Sequence changes in a minibinder designed against ribonuclease T1

Target, ribonuclease T1: MQFTALFLSLVAVASAAPTELLSRDATTCGTVYYSASQVDSASQAACQYVQNGGTAGGSTYPHKYNNYEGFDFPVNGPYYEFPIKSGGAYTGGSPGADRVVINGNCDEAGVITHRGASGNNFVGCSGTS

Starting minibinder: MSEEIRKELLKKAEELVKEYSGKLNEKIAIYIIKKFFEKYKKYIKKGNPSYIIQKFYNFLDFNQGKDLEEVVIKFFEEILQ

Computed backbone of the complex, before any changes:
Amino acid sequence: MQFTALFLSLVAVASAAPTELLSRDATTCGTVYYSASQVDSASQAACQYVQNGGTAGGSTYPHKYNNYEGFDFPVNGPYYEFPIKSGGAYTGGSPGADRVVINGNCDEAGVITHRGASGNNFVGCSGTS
Amino acid sequence: MSEEIRKELLKKAEELVKEYSGKLNEKIAIYIIKKFFEKYKKYIKKGNPSYIIQKFYNFLDFNQGKDLEEVVIKFFEEILQ
């Protein structure tokens, strides 16, 4: 009966770093863990495609994500979704269940997943609500 | 919508998909769905084109590896309920 760990974290005073650097934290989508560098790598790949007006391989990714699920992203849209995979940056093929979300300025908005969602919807991975 | 109108719209959707037999890919499928929604939006009460297209992207995610023509027709069956 120790599942209610208290997360009274101290308010971290970041000396000079902008708070937006914290949006690149590691995340867990269902039971699948992604390191901060995996999230960043997927977001950077998505950014390149968004800025160049292309998609990965013959896929439709990235494409506009309208946020009909209503996530409270810390950055403004328009948003784009792009697959995140454990085995490296997505270059086409099966997209899997997990997505990074970036905006038109390539700011990281969050990470979302079909894992555990009702129907064909998304839910947030850890840190996205 | 009435069952008669729904069946008529499904027939028209199937005809439109079949015009692209042998050439269908996911980008053409999105075009077909946009074109169909634009033409018949009086009968389709599922909101705007952006919402329909988002539902289609999510539908593809759950139908990977299946015949795309069949997937698109099944999607029309769902949005025309």

All structures were computed, and the effect of each mutation was inferred from a model's rating of the predicted interface, not measured.

(1) The first candidate, E26R+F59N, scored below the starting design, which served as the initial reference. Binder E26, in helix 2, had only grazed target T60, and binder F59, in helix 3, had made similarly marginal contact with target N120. The mutations reversed a charge and exchanged an aromatic ring for a small amide, after which the model could not place the binder with confidence. Such light contacts did not explain the decline, and neither mutation could be singled out.

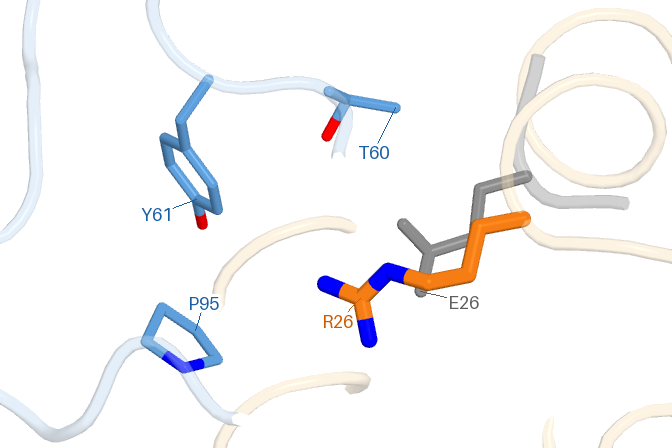
Close-up of E26R, with the old side chain in gray, the new one in orange and target T60, Y61 and P95 in blue. These views use one predicted model apiece and draw its polar contacts as dashes; the discussion ignores those that don't recur across predictions.

(2) F62Y lowered the predicted affinity relative to the reference. In helix 3 of the binder, F62 had rested against target H114 and N120, whereas the tyrosine variant gave no reliable model of the complex. Tyrosine keeps the ring and adds only a hydroxyl, so the site may have lacked either the room for that group or a partner to compensate for its loss of water. Phenylalanine was retained.

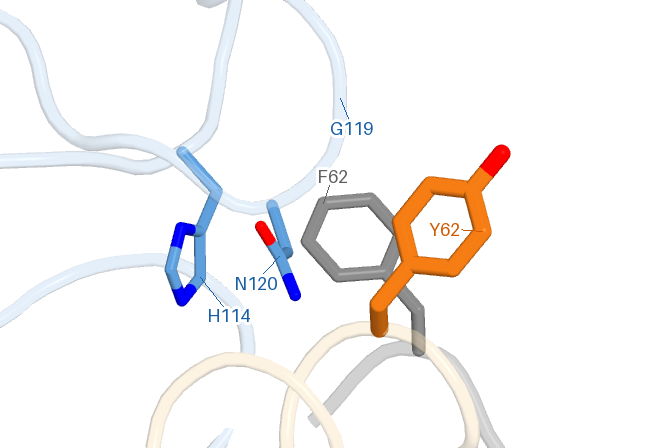
Binder mutation F62Y, shown with target H114, G119 and N120.

(3) With K27L, the binder was less likely to bind, by the model. K27, in helix 2, had formed a hydrogen bond to target T55, and with leucine in its place the binding arrangement became uncertain. A leucine side chain is shorter and cannot donate a hydrogen bond, which suggested that this target loop was better matched by a long, polar residue. The starting design remained the reference.

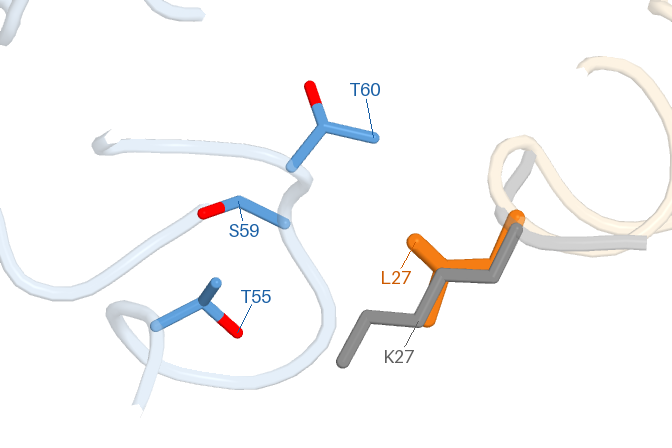
The K27L site on the binder, with target T55, S59 and T60.

(4) S50D raised the predicted affinity. Binder S50, near the start of helix 3, had only brushed target N66 and Y68, while the new aspartate formed a salt bridge with target K64. The gain probably came from turning a marginal contact into a pairing of opposite charges. Aspartate is also generally well suited to the first turn of a helix, which may have contributed. This candidate became the reference.

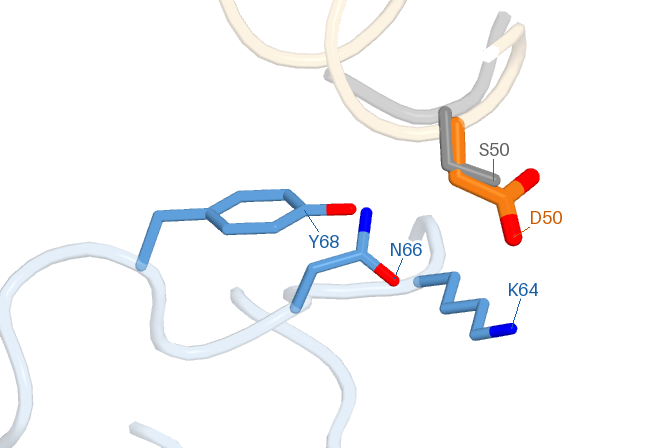
Binder mutation S50D, drawn with target K64, N66 and Y68.

(5) K12A+F37Y scored above the reference. Neither binder position, 12 in helix 1 or 37 in helix 2, made persistent contact with the target before or after mutation, so the interface offered no direct explanation. Alanine favors helix formation and tyrosine adds a polar group to an aromatic ring, making an effect on the binder's own fold conceivable. The separate contributions were unknown, and both mutations were carried forward alongside S50D.

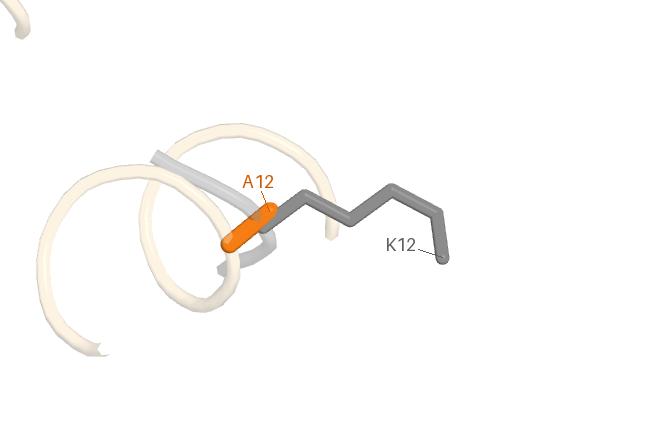
Close-up of binder mutation K12A, with no target residue near enough to be drawn.

(6) The D61E candidate was expected to be a much weaker binder than the reference. Binder D61, in helix 3, had formed hydrogen bonds to target Y61 and H114, made a salt bridge with target R99 and packed against H114, all while lying close to the like charge of target E81. With glutamate, the model found no dependable placement for the binder. Because the charge was unchanged, the result pointed to geometry: an extra methylene may have moved the carboxylate out of register with its partners, or nearer to E81. The mutation was discarded.

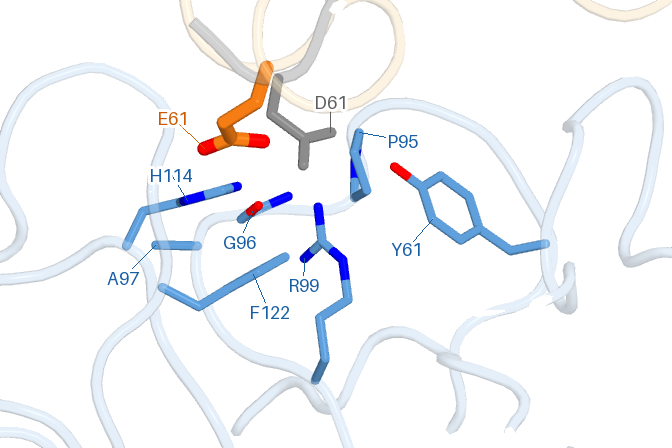
Binder mutation D61E among target Y61, P95, G96, A97, R99, H114 and F122.

(7) Predicted affinity was far lower with N58S. Binder N58, about a helical turn before D61, had packed against target H114 and N120 and formed a hydrogen bond to the backbone of N120. The serine complex was too uncertain for its contacts to be read. Serine is also polar, but it was probably too short to reach the same backbone group or to fill the space that the amide had occupied. The reference was unchanged.

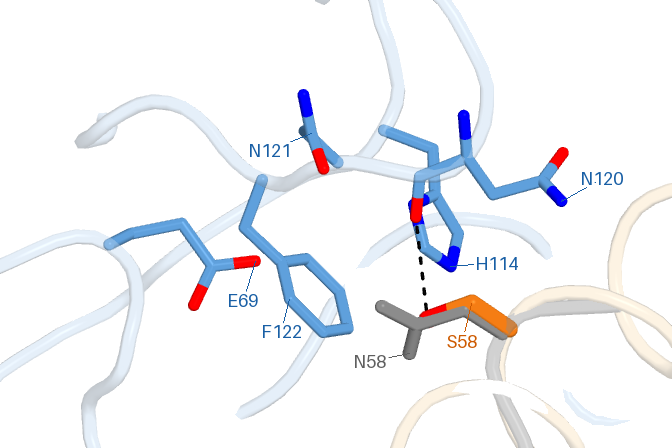
The N58S site on the binder, with target E69, H114, N120, N121 and F122.

(8) Y57S scored far below the reference and was not kept. The tyrosine, in helix 3 of the binder, had lain against target T60 and H63, and without it no well-defined complex was predicted. An aromatic ring offers a broad, flat surface to neighbors such as threonine and histidine. Serine retains a hydroxyl but almost none of that surface, so lost packing was the likely cause.

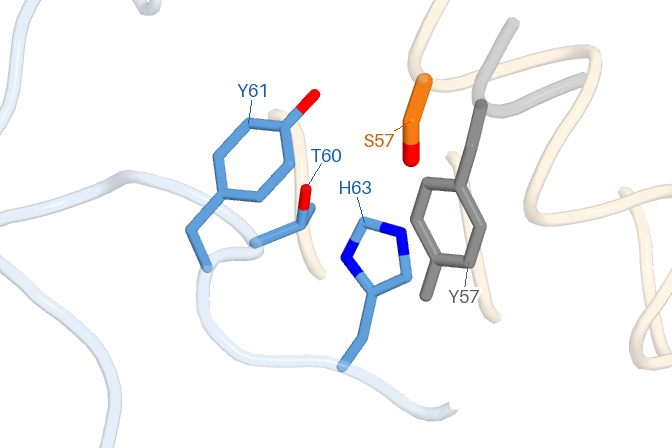
Binder mutation Y57S, shown with target T60, Y61 and H63.

(9) By the model, N58E+D61E made binding much less likely. In the reference, binder N58 had engaged target H114 and N120, while binder D61 had bonded to target Y61, R99 and H114. The double mutant could not be positioned reliably. It lengthened both helix 3 side chains and added a negative charge to a region that already held target E81. However, D61E alone had caused a large decline, so this candidate revealed little about glutamate at position 58. Neither mutation was retained.

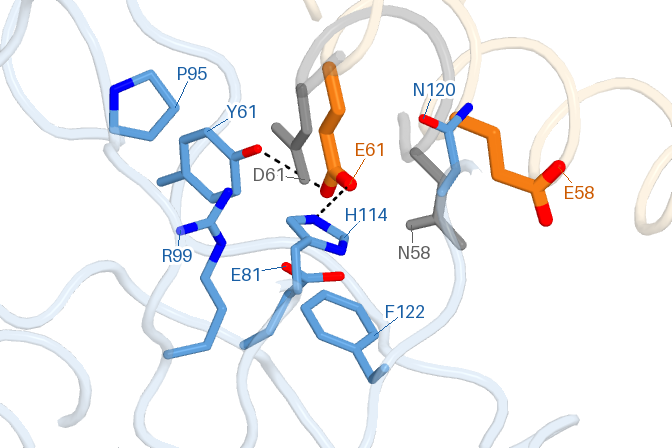
Binder mutations N58E+D61E, with target Y61, E81, P95, R99, H114, N120 and F122.

(10) Y57R gave a far lower predicted affinity than the reference. The mutation removed the binder ring that had packed against target T60 and H63, and the model again failed to settle on a binding arrangement. Arginine is large, so this result, taken with Y57S, suggested that size alone was insufficient. A flexible, positively charged side chain appeared to be a poor substitute for a rigid, neutral ring, and Y57 stayed in place.

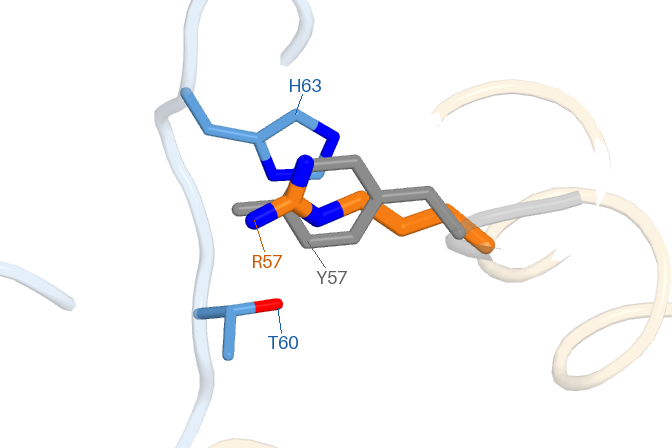
Close-up of binder mutation Y57R beside target T60 and H63.

(11) The combination E26D+Y57S was expected to bind much more weakly than the reference. Binder E26 had made only glancing contact with target T60, whereas binder Y57 had packed against both T60 and H63. No trustworthy structure emerged for the mutant complex. Y57S had produced a large loss by itself and could account for this one, leaving the effect of the shorter acid at position 26 unresolved. The pair was dropped.

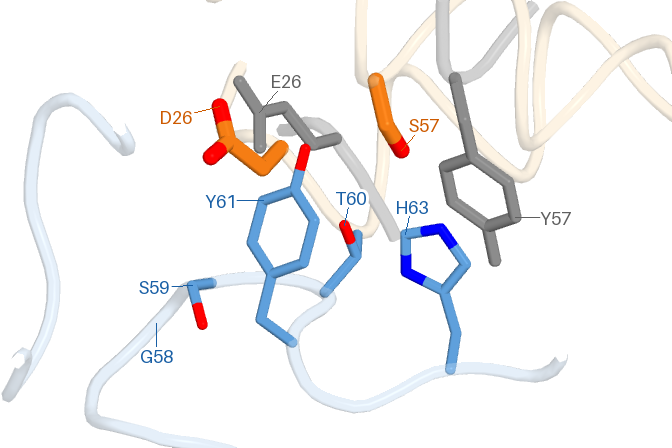
Binder mutations E26D+Y57S, drawn with target G58, S59, T60, Y61 and H63.

(12) I30V+K35E scored far above the reference. Both positions lay in binder helix 2, and neither had been in consistent contact with the target. Afterward, V30 lightly touched target T60, while E35 still had no stable partner on the target. So small a change in contacts did not explain so large a gain. Removing a methyl group at position 30 may have let the helix settle differently, or the charge reversal at position 35 may have eased repulsion among the binder's many lysines, but the mutations were not tested separately. Both entered the reference.

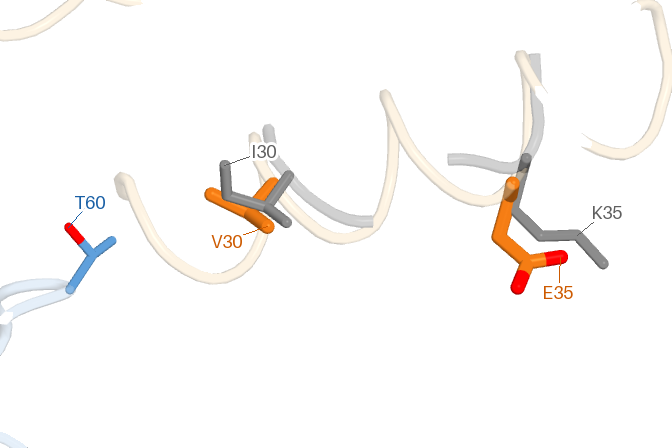
Binder mutations I30V+K35E, shown with target T60.

(13) The I5K+E78F candidate was far less likely to bind, according to the model. Binder positions 5, in helix 1, and 78, in helix 4, had no sustained contact with the target in either design. Elsewhere, binder Q64 gained a hydrogen bond to target S94, so the contacts did not account for the decline. Exchanging a hydrophobic residue for a charged one, and a charged residue for a hydrophobic one, may have disturbed the packing of the binder's helices. The previous reference was kept.

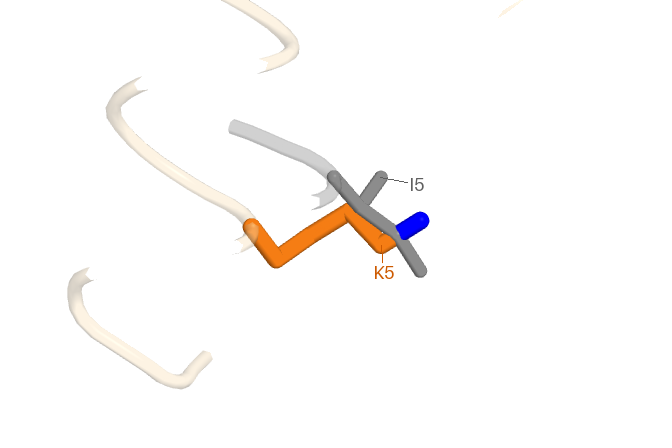
Close-up of binder mutation I5K, with no target residue within drawing range.

(14) P49K was expected to yield a stronger binder than the reference. Position 49 lay at the start of binder helix 3, and neither proline nor lysine made lasting contact with the target there. Any explanation was therefore indirect. Replacing the constrained proline may have allowed a small adjustment of the neighboring binder residues D50 and Y51, which faced target K64 and Y68, respectively. The mutation was carried forward.

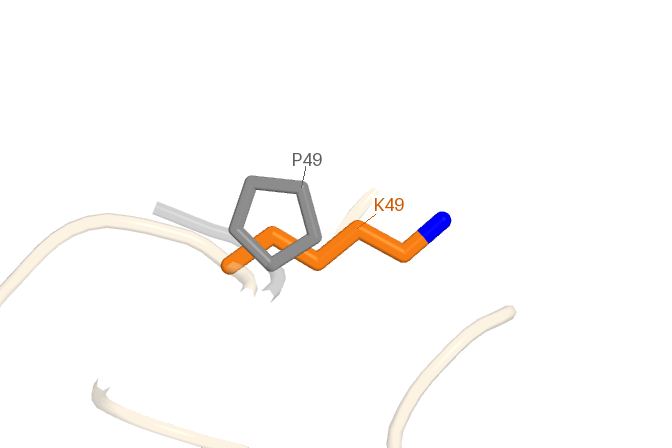
The P49K site on the binder, with no target residue close enough to be shown.

(15) Y57E+F62A sharply lowered the predicted affinity. Binder E57 still packed against target H63 and formed a hydrogen bond to it, but lacked the tyrosine's contact with target T60. Binder A62 only skimmed target N120, where phenylalanine had packed against both H114 and N120. The changes also spread beyond these helix 3 sites. Binder K27 shifted its packing from target T55 to G58, with which it formed a backbone-to-backbone hydrogen bond, and binder Q54 gained a hydrogen bond to target N66. Meanwhile, binder D50 lost its salt bridge with target K64, and binder Y51 lost its backbone hydrogen bond to target Y68. The new polar contacts apparently could not compensate for the missing rings and the accompanying losses. The share due to each mutation was unknown, and neither was kept.

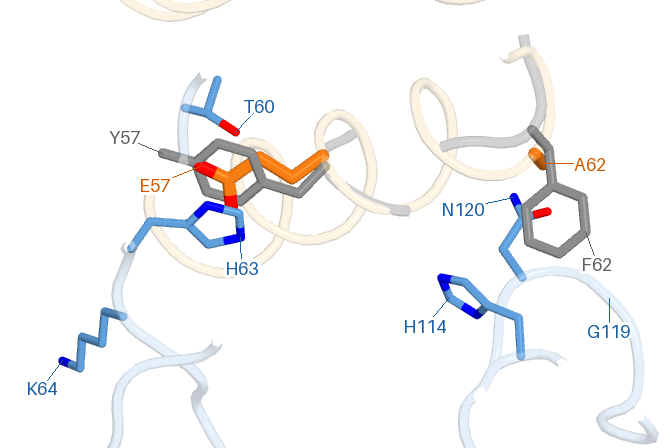
Binder mutations Y57E+F62A, with target T60, H63, K64, H114, G119 and N120.

(16) With Q54L, the candidate scored far below the reference. Binder Q54, in helix 3, had packed against target Y68 and formed hydrogen bonds to target E81 and the backbone of target N66. The leucine variant had no convincing bound arrangement. Leucine has similar bulk but no amide, so it probably left those polar target groups without a partner. Glutamine was retained.

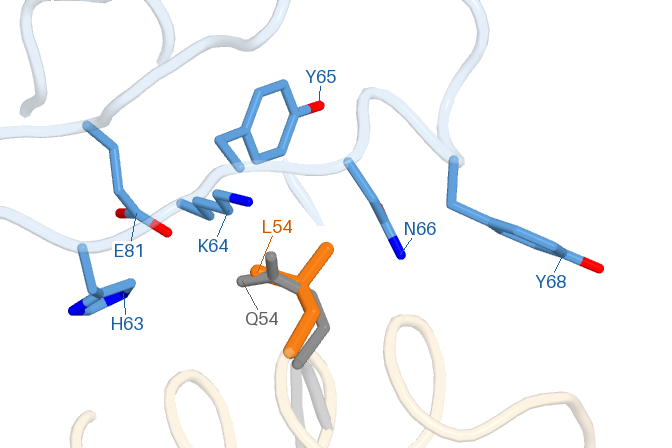
Binder mutation Q54L among target H63, K64, Y65, N66, Y68 and E81.

(17) Predicted affinity was lower for K27R+F59W than for the reference. In binder helix 2, R27 kept the hydrogen bond to target T55, added hydrogen bonds to the backbone of target G57 and S59, and packed against target G58 instead of T55. In helix 3, W59 touched target N120 only lightly, as phenylalanine had. The contacts did not clearly explain the decline, which could have reflected the altered packing at position 27, the bulkier ring at position 59, or both. The additional hydrogen bonds were not enough to improve the prediction, and the pair was not adopted.

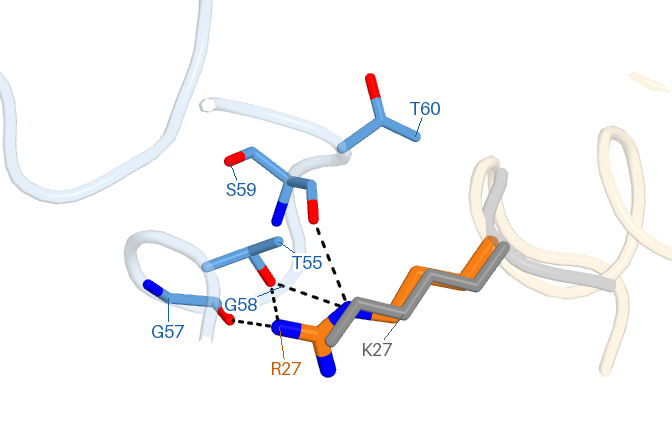
Binder mutation K27R, shown with target T55, G57, G58, S59 and T60.

The best design overall was candidate 14, which carried K12A+I30V+K35E+F37Y+P49K+S50D. Its predicted affinity was far higher than that of the starting design, and its interface was modelled with confidence.

Final minibinder: MSEEIRKELLKAAEELVKEYSGKLNEKIAVYIIKEFYEKYKKYIKKGNKDYIIQKFYNFLDFNQGKDLEEVVIKFFEEILQ

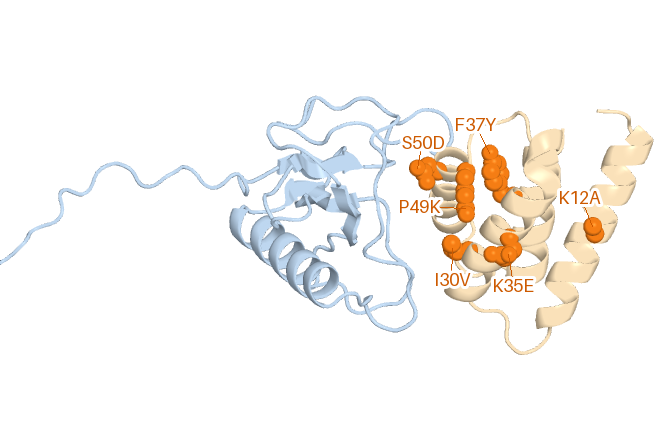
The whole final complex, with the target in pale blue, the binder in pale orange and the side chains that differ from the start as orange spheres.

Against this target, the predictions favored an interface carried by binder helix 3, with closely fitted polar side chains at its center. Position 61 was best served by aspartate, facing target Y61, R99 and H114. Asparagine was preferred at 58, reaching the backbone of target N120, and glutamine at 54, linking target N66 and E81. Aromatic rings were favored beside these residues, with tyrosine at 57 against target T60 and H63, and phenylalanine at 62 against target H114 and N120. The model also preferred aspartate at binder position 50, opposite target K64, and lysine over leucine at 27, beside target T55. Binder Y51 and Q64 packed against target Y68 and P95, respectively, but were never varied.

The predictions disfavored lengthening the acid at binder position 61, shortening the side chain at 58, making 54 or 27 hydrophobic, removing the ring at 57 and adding a hydroxyl at 62. Even conservative mutations at these contacts lowered the predicted affinity. Apart from S50D, the modelled gains came from positions with little or no target contact, through K12A+F37Y, I30V+K35E and P49K, although I5K+E78F showed that such changes could also be costly. Overall, the model favored preserving the central polar and aromatic contacts, pairing an acid with target K64 and refining the surrounding helices.